Nanobody substitutions at an interface with nucleoside 2-deoxyribosyltransferase

The target is a nucleoside 2-deoxyribosyltransferase from Bacillota. Its site comprises a helical surface, an adjoining loop and nearby strand residues.

Target sequence: MKKRKIYIAAPLFNEGERAFNERIDAILRDCGHETFLPQREGGCVADLPDMIEGMPKRKYLFKLDCAHMDWCDTLLFLFDGRVPDEGACFELGYCYARGKDCIGYKTDARSFIDGYDNVMLHGAPERVLHSEEELRDFFMAEDC

Starting nanobody: EVQLVESGGGLVQAGGSLRLSCVASGIDFGDNVIAWYRQPPGNERDWVATILLGVRIYADSVKGRFTVSRDNAKNTLYLQMNSLEPEDTATYYCWDRDNDIWGQGTLVTVSS

Computed backbone of the complex, before any changes:
Amino acid sequence: MKKRKIYIAAPLFNEGERAFNERIDAILRDCGHETFLPQREGGCVADLPDMIEGMPKRKYLFKLDCAHMDWCDTLLFLFDGRVPDEGACFELGYCYARGKDCIGYKTDARSFIDGYDNVMLHGAPERVLHSEEELRDFFMAEDC
Amino acid sequence: EVQLVESGGGLVQAGGSLRLSCVASGIDFGDNVIAWYRQPPGNERDWVATILLGVRIYADSVKGRFTVSRDNAKNTLYLQMNSLEPEDTATYYCWDRDNDIWGQGTLVTVSS
């Protein structure tokens, strides 16, 4: 069984996005993978103290997320949402540059230009999946 | 010259314990993100644990058995390994992520 360590990069600022992300996380765990889901592991930035052991909280959170991107072998980028998430786009670029497996997930039929999303977001993932069936098939294909 | 030097590896029987050390010279660990990785024989390097300030993050395979800590006064990172299993056999590496510096590794062999 090929167990993956998956960083889930997604928008997380409303209840719909967070619920969607939880559903995707559950599917990946059901397939036998280990996941990092920022909304589960981190709290709201506003609820954190301004300084964490002498480090500004935003610097701390950046380092923490980078540590998890270093941990992962796979980044799953969720396109769905009002717009692609700025933080998730950074995470995709980081993982792409580090040679991680980058996979996209998009069920939203909307596109930016000529039926495509932004060229950087479309080009970085090696595959984009379009349904829960495709997601399960891809992540279960060899050893789930 | 900037170096990370791991030590404390060796042969131990299953169920045993070891404590690994990683001493930095030429830099201070400070509040850098520091991690332990391991490379089993014939396999890729796998993440084991990371320390960022008071936060300690562990791979599921070692959670509850391994503890990472640091002593900034001694500029040293530690990995306490308990309840060792043969599957823990690997070369263990220290990594200063902020400076992108690796140590040379220390070999841990767990016999059954």
């Amino acid at each position: 069984m090929k167990k993956r360590k998956i960083y889930i990069a997604a928008p997380l600022f409303n209840e719909g996005e967070r619920a969607f992300n939880e559903r995707i996380d559950a599917i990946l765990r059901d397939c036998g993978h280990e996941t990092f889901l920022p909304q589960r592991e981190g709290g709201c930035v506003a609820d954190l103290p301004d300084m964490i052991e002498g480090m500004p909280k935003r610097k701390y959170l950046f380092k923490l997320d980078c540590a998890h991107m270093d941990w992962c072998d796979t980044l799953l980028f969720l396109f769905d949402g009002r717009v692609p998430d700025e933080g998730a786009c950074f995470e995709l670029g980081y993982c792409y540059a580090r040679g991680k497996d980058c996979i996209g997930y998009k069920t939203d039929a909307r596109s930016f230009i000529d039926g495509y999303d932004n060229v950087m977001l479309h080009g970085a993932p090696e595959r984009v999946l379009h349904s829960e069936e495709e997601l399960r098939d891809f992540f279960m294909a060899e050893d789930c | 010259e900037v170096q990370l030097v791991e030590s404390g590896g060796g042969l131990v029987q299953a169920g045993g314990s070891l404590r690994l050390s990683c001493v930095a010279s030429g830099i201070d660990f400070g509040d850098n993100v520091i991690a332990w990785y391991r490379q089993p024989p014939g396999n890729e390097r796998d993440w084991v644990a990371t320390i960022l300030l008071g936060v300690r993050i562990y791979a599921d395979s070692v959670k509850g058995r391994f503890t990472v800590s640091r002593d900034n006064a001694k500029n040293t990172l530690y990995l306490q390994m308990n309840s060792l299993e043969p599957e823990d056999t690997a070369t263990y590496y220290c990594w200063d992520r902020d400076n992108d510096i690796w140590g040379q590794g220390t070999l841990v062999t767990v016999s059954s």

Numbering is sequential along each chain, rather than following an antibody scheme. All structures and outcomes are predictions and may not reflect real binding. Each candidate carries substitutions in the nanobody and is compared with the parent, the best design so far.

1. I57N and D98Y replace CDR2 Ile57, which lies against target His68, and CDR3 Asp98, which forms a salt bridge with target Lys63. The calculation strongly disfavors the candidate, and no reliable complex emerges. Losing either the hydrophobic contact or the charge pair could be responsible.

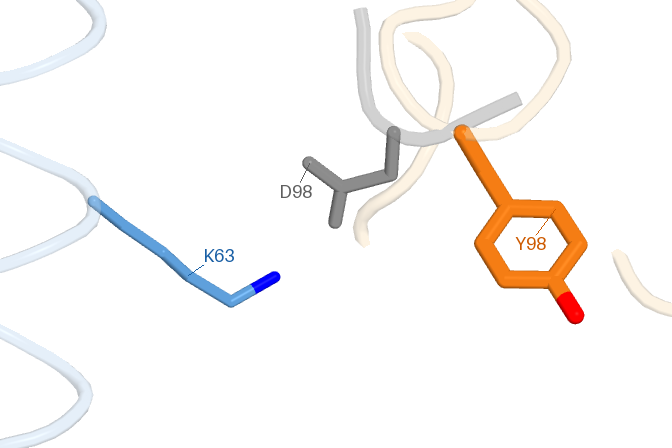
D98Y, overlaid on the parent's pose, near target Lys63, with the old side chain gray, the new orange and target residues blue. Only one of the repeated predictions is pictured each time, with dashes for its possible hydrogen bonds; the description keeps to bonds found in a majority of the models.

2. L53F enlarges CDR2 Leu53, which touches target Glu53, Met55 and Tyr60. R97N replaces CDR3 Arg97, which contacts target Cys66, pairs with Asp70 and hydrogen-bonds to Tyr94. Computed binding goes down. Phe53 keeps the same partners, while Asn97 hydrogen-bonds to Asp70 and Tyr94 without the salt bridge. Contacts gained elsewhere apparently do not compensate.

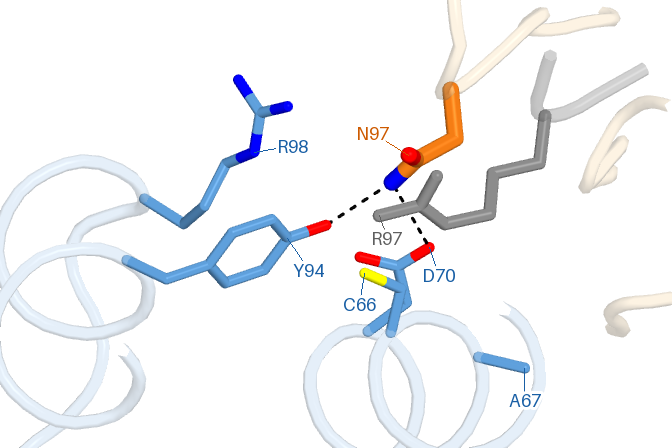
R97N with target Cys66, Asp70, Tyr94 and Arg98.

3. L53I moves the branch point of the leucine beside target Met55 and Tyr60, and D98R reverses the charge facing target Lys63. The candidate is far inferior by the score, with no dependable pose. Repulsion between arginine and lysine is a plausible cause.

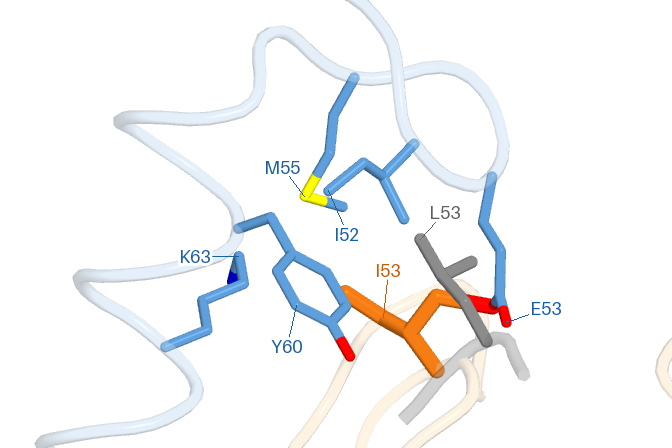
L53I with target Glu53, Met55, Tyr60 and Lys63.

4. L52V and L53T shorten both CDR2 leucines, which together cover target Glu53, Met55, Tyr60, Lys63 and Leu64. Computed binding falls sharply, and the nanobody's placement becomes uncertain. The smaller side chains probably cover this largely hydrophobic patch poorly.

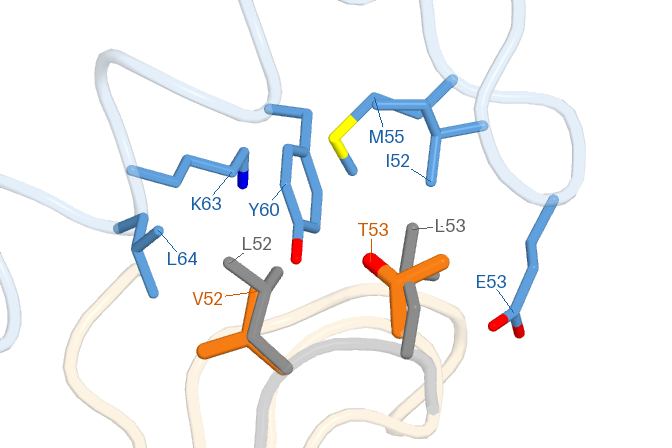
L52V and L53T, overlaid on the parent's pose, with target Met55, Tyr60, Lys63 and Leu64.

5. G54T alters a CDR2 glycine with a backbone hydrogen bond to target Glu53, while I57L and D98L replace the partners of target His68 and Lys63. This combination is heavily disfavored and yields no credible complex. The lost salt bridge is again a suspect, though not isolated.

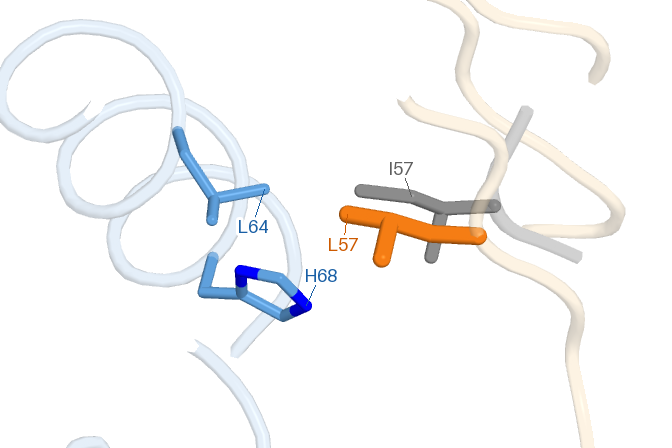
I57L with target Leu64 and His68.

6. D31T changes CDR1 Asp31 beside target Met55, V55T changes CDR2 Val55 against target Tyr60, and R97D reverses the charge paired with target Asp70. By the score, the candidate is inferior. Thr55 hydrogen-bonds to Tyr60, but Thr31 only grazes Met55 and Asp97 has no stable partner, perhaps because Asp70 repels it.

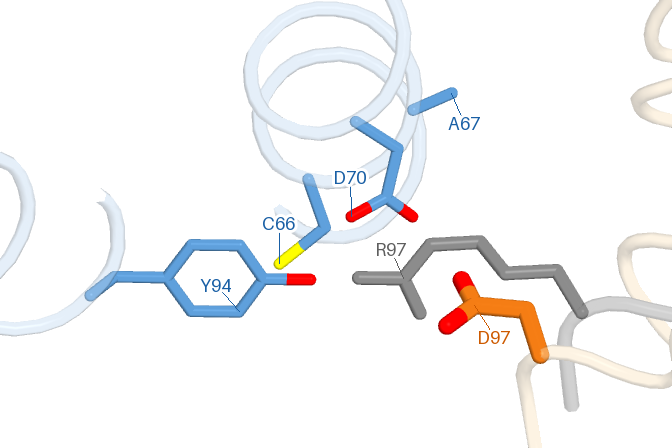
R97D with target Cys66, Asp70 and Tyr94.

7. V55W enlarges the valine on target Tyr60, and R97S shortens the arginine that reaches target Cys66, Asp70 and Tyr94. Computed binding goes up, making this the parent. Trp55 lies across target Leu64, Ala67 and His68, while Ser97 hydrogen-bonds to Asp70, Tyr94 and Arg98. Target Arg98 also gains nanobody Trp95 and Asp100 as partners, although nanobody Ile57 leaves His68. Broader helix coverage and room for Arg98 may both contribute.

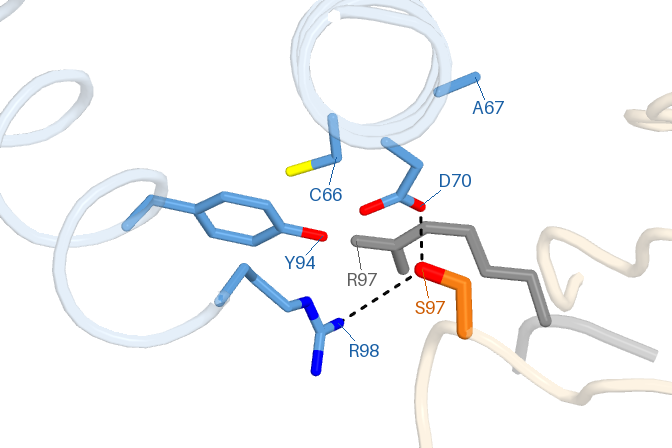
R97S with target Asp70, Tyr94 and Arg98.

8. L53F places a ring at the contact with target Glu53, Met55 and Tyr60, and D98G removes the side chain paired with target Lys63. The candidate is strongly disfavored and cannot be placed reliably. Since Phe53 allows a pose in candidate 2, suspicion falls on losing Asp98.

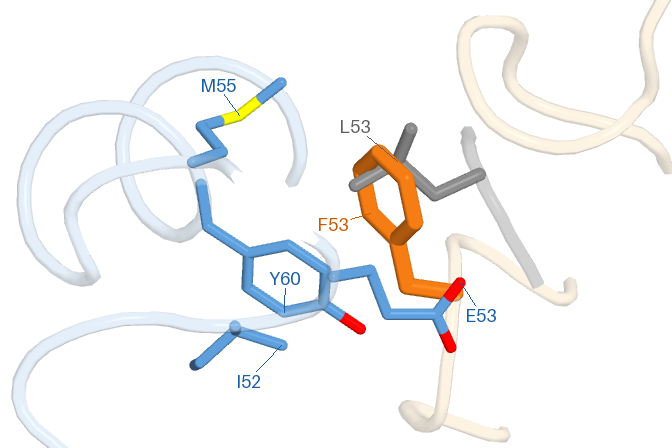
L53F with target Glu53, Met55 and Tyr60.

9. L53R and G54L alter the CDR2 residues against the target's Glu53 loop, and S97E replaces the serine bonded to target Asp70, Tyr94 and Arg98. Computed binding drops steeply, leaving no trustworthy pose. Charge beside Met55 and Tyr60, or an acid facing Asp70, could be unfavorable.

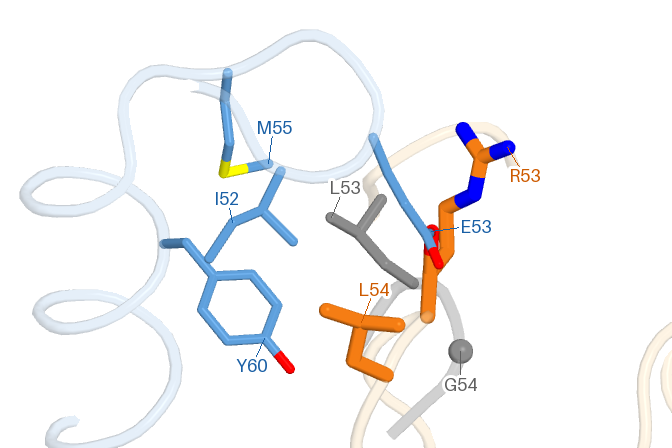
L53R and G54L with target Glu53, Met55 and Tyr60.

10. D31L replaces an aspartate that touches target Met55 and now has a backbone hydrogen bond to Lys63. L52I reshapes the leucine on target Tyr60, Lys63 and Leu64. The result is far inferior by the score, and the binding mode is unresolved. As in candidate 4, a side chain branching near the backbone may fit position 52 badly.

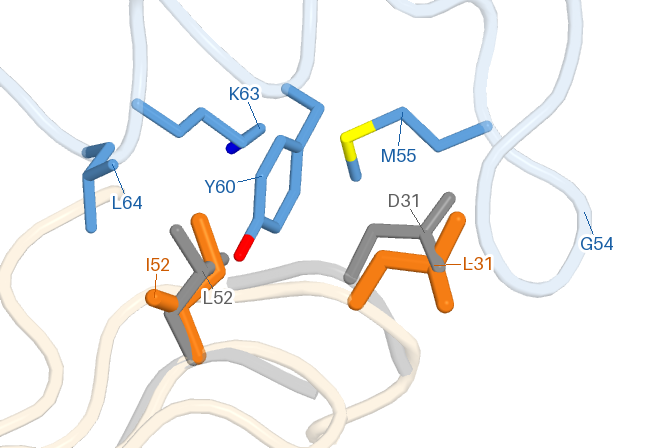
L52I and D31L with target Met55, Tyr60, Lys63 and Leu64.

11. D31E lengthens the acid beside target Met55 and Lys63, and G54S adds a hydroxyl to the residue bonded to target Glu53. The calculation favors the candidate, which becomes the parent. Existing contacts persist, Glu31 forms a salt bridge with target Lys59, and Ser54 adds a second hydrogen bond to Glu53. Both additions plausibly help.

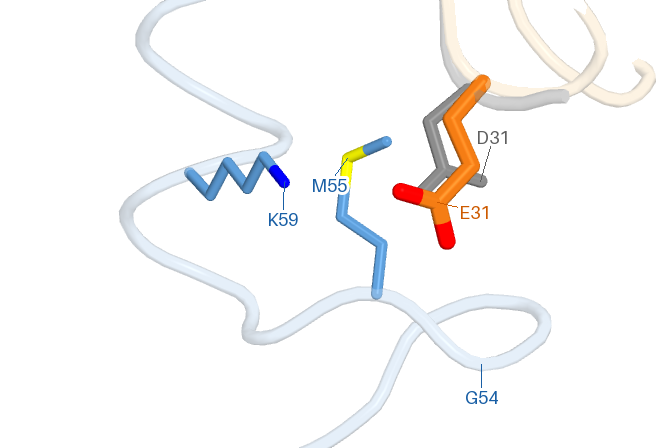
D31E with target Gly54, Met55 and Lys59.

12. L53I changes the leucine on target Glu53, Met55 and Tyr60, while S54F replaces the serine doubly bonded to Glu53. Computed binding goes down. Ile53 retains its partners, but Phe54 merely rests against Glu53, so the lost hydrogen bonds are the likelier cause.

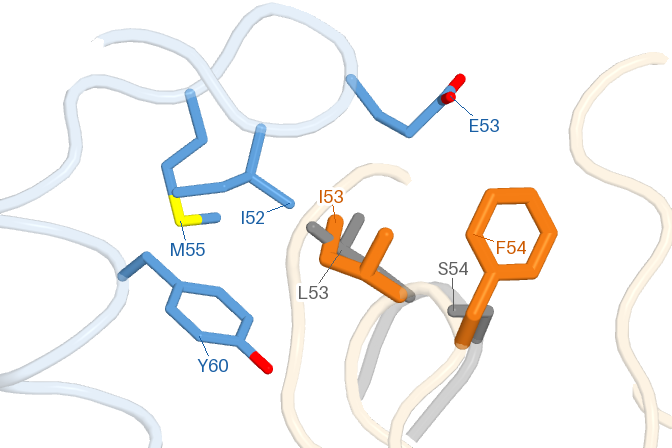
L53I and S54F with target Glu53, Met55 and Tyr60.

13. L53F and S54A modify the contacts with the target's Glu53 loop, and S97Q lengthens the serine among target Asp70, Tyr94 and Arg98. The candidate is much inferior by the score and lacks a convincing pose. Alanine has no hydroxyl for Glu53, and glutamine may crowd its polar neighbors.

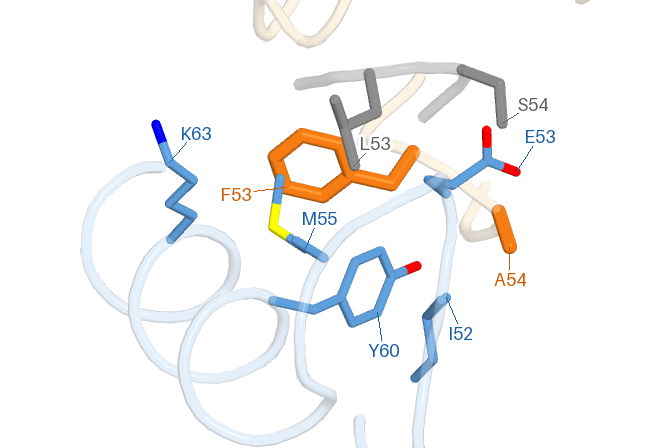
L53F and S54A with target Glu53, Met55 and Tyr60.

14. L53F, at the contact with target Glu53, Met55 and Tyr60, accompanies I57P, at an isoleucine that now only brushes target Trp71. The calculation strongly disfavors the pair. Phe53 keeps its partners, but Pro57 has none, and nanobody Val33, Leu52 and Ser54 each lose a contact. Proline may distort CDR2.

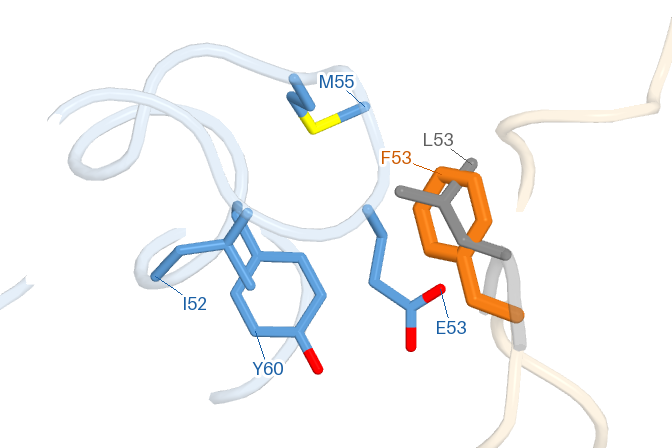
L53F with target Glu53, Met55 and Tyr60.

15. E31F replaces the glutamate that contacts target Met55, Lys59 and Lys63, and W95Q replaces CDR3 Trp95, which rests on target Asp70 and Arg98. Computed binding goes down greatly. Phe31 adds contact with target Gly54 but loses the salt bridge. Gln95 disengages, and nanobody Ser97 loses hydrogen bonds to Asp70 and Arg98, suggesting that the tryptophan supports this network.

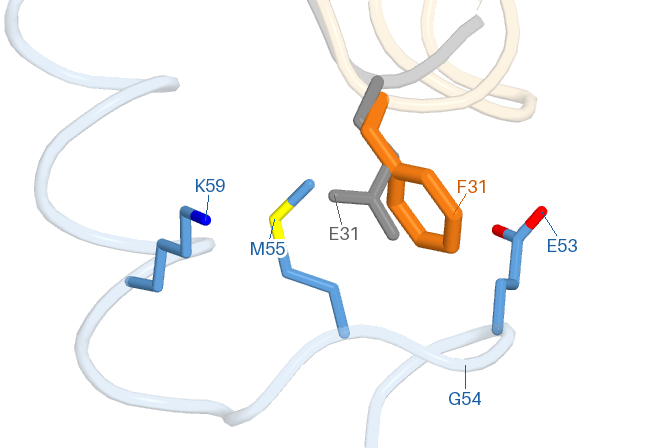
E31F with target Gly54, Met55 and Lys59.

16. L53M changes the leucine on target Glu53, Met55 and Tyr60, and S54T adds a methyl to the serine bonded to Glu53. Computed binding is essentially unchanged, so the parent stays. Met53 keeps the same partners and Thr54 preserves both hydrogen bonds, consistent with conserved chemistry.

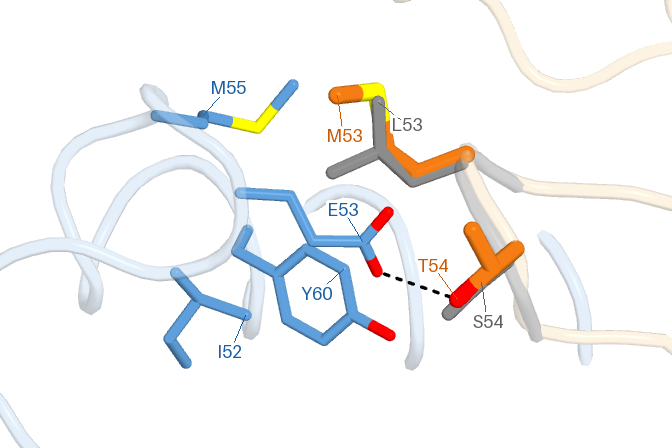
L53M and S54T with target Glu53, Met55 and Tyr60.

17. D28T changes a CDR1 residue without stable target contacts, V33I enlarges CDR1 Val33 on target Lys63 and Ala67, and I57K replaces the isoleucine grazing target Trp71. The candidate is superior by the score and becomes the parent. Thr28 remains unengaged, while Ile33 also reaches target Cys66. Lys57 lies along target His68 and Trp71 and forms a salt bridge with Glu34. Fuller packing and the new charge pair probably account for the gain.

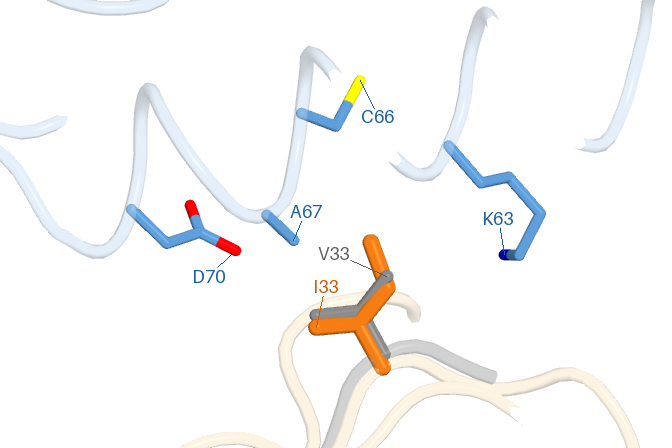
V33I with target Lys63, Cys66 and Ala67.

18. E31L replaces the glutamate paired with target Lys59, I34M changes a CDR1 residue with no stable target contact, and D100N changes a CDR3 aspartate now barely reaching target Arg98. The calculation rates the candidate about level, and the parent is retained. Leu31 keeps the Met55 and Lys63 contacts, while Met34 and Asn100 engage no further. The Lys59 salt bridge thus appears dispensable here, and position 52 becomes the likelier problem in candidate 10.

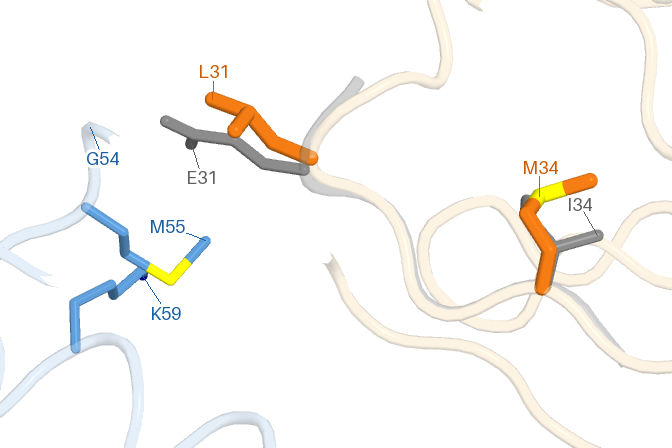
E31L and I34M with target Gly54, Met55 and Lys59.

The best design is candidate 17, carrying D28T, D31E, V33I, G54S, V55W, I57K and R97S. It is far superior to the starting nanobody by the score, and its interface is predicted with confidence.

Final nanobody: EVQLVESGGGLVQAGGSLRLSCVASGITFGENIIAWYRQPPGNERDWVATILLSWRKYADSVKGRFTVSRDNAKNTLYLQMNSLEPEDTATYYCWDSDNDIWGQGTLVTVSS

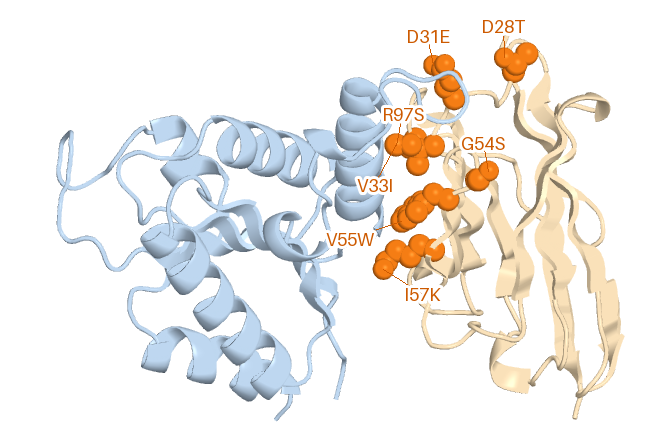
The final complex, with the target pale blue, the nanobody pale orange and side chains differing from the start as orange spheres.

The predictions favor hydrophobic coverage of the target's Met55 and its helix from Tyr60 to Trp71. In the nanobody, this means leucine at 52, leucine or methionine at 53, isoleucine at 33 and tryptophan at 55, alongside framework Trp47. Around this core they favor serine or threonine at 54 for target Glu53, lysine at 57 for Glu34, aspartate at 98 for Lys63, and Trp95 with a small serine at 97 for Asp70, Tyr94 and Arg98. Position 31 accepts glutamate or leucine.

Because substitutions always come in groups, individual assignments remain inferences. With that caution, the predictions argue against replacing nanobody Asp98, Leu52 or Trp95, and against an acid at 97, phenylalanine at 53, a large hydrophobic side chain at 54 or proline at 57.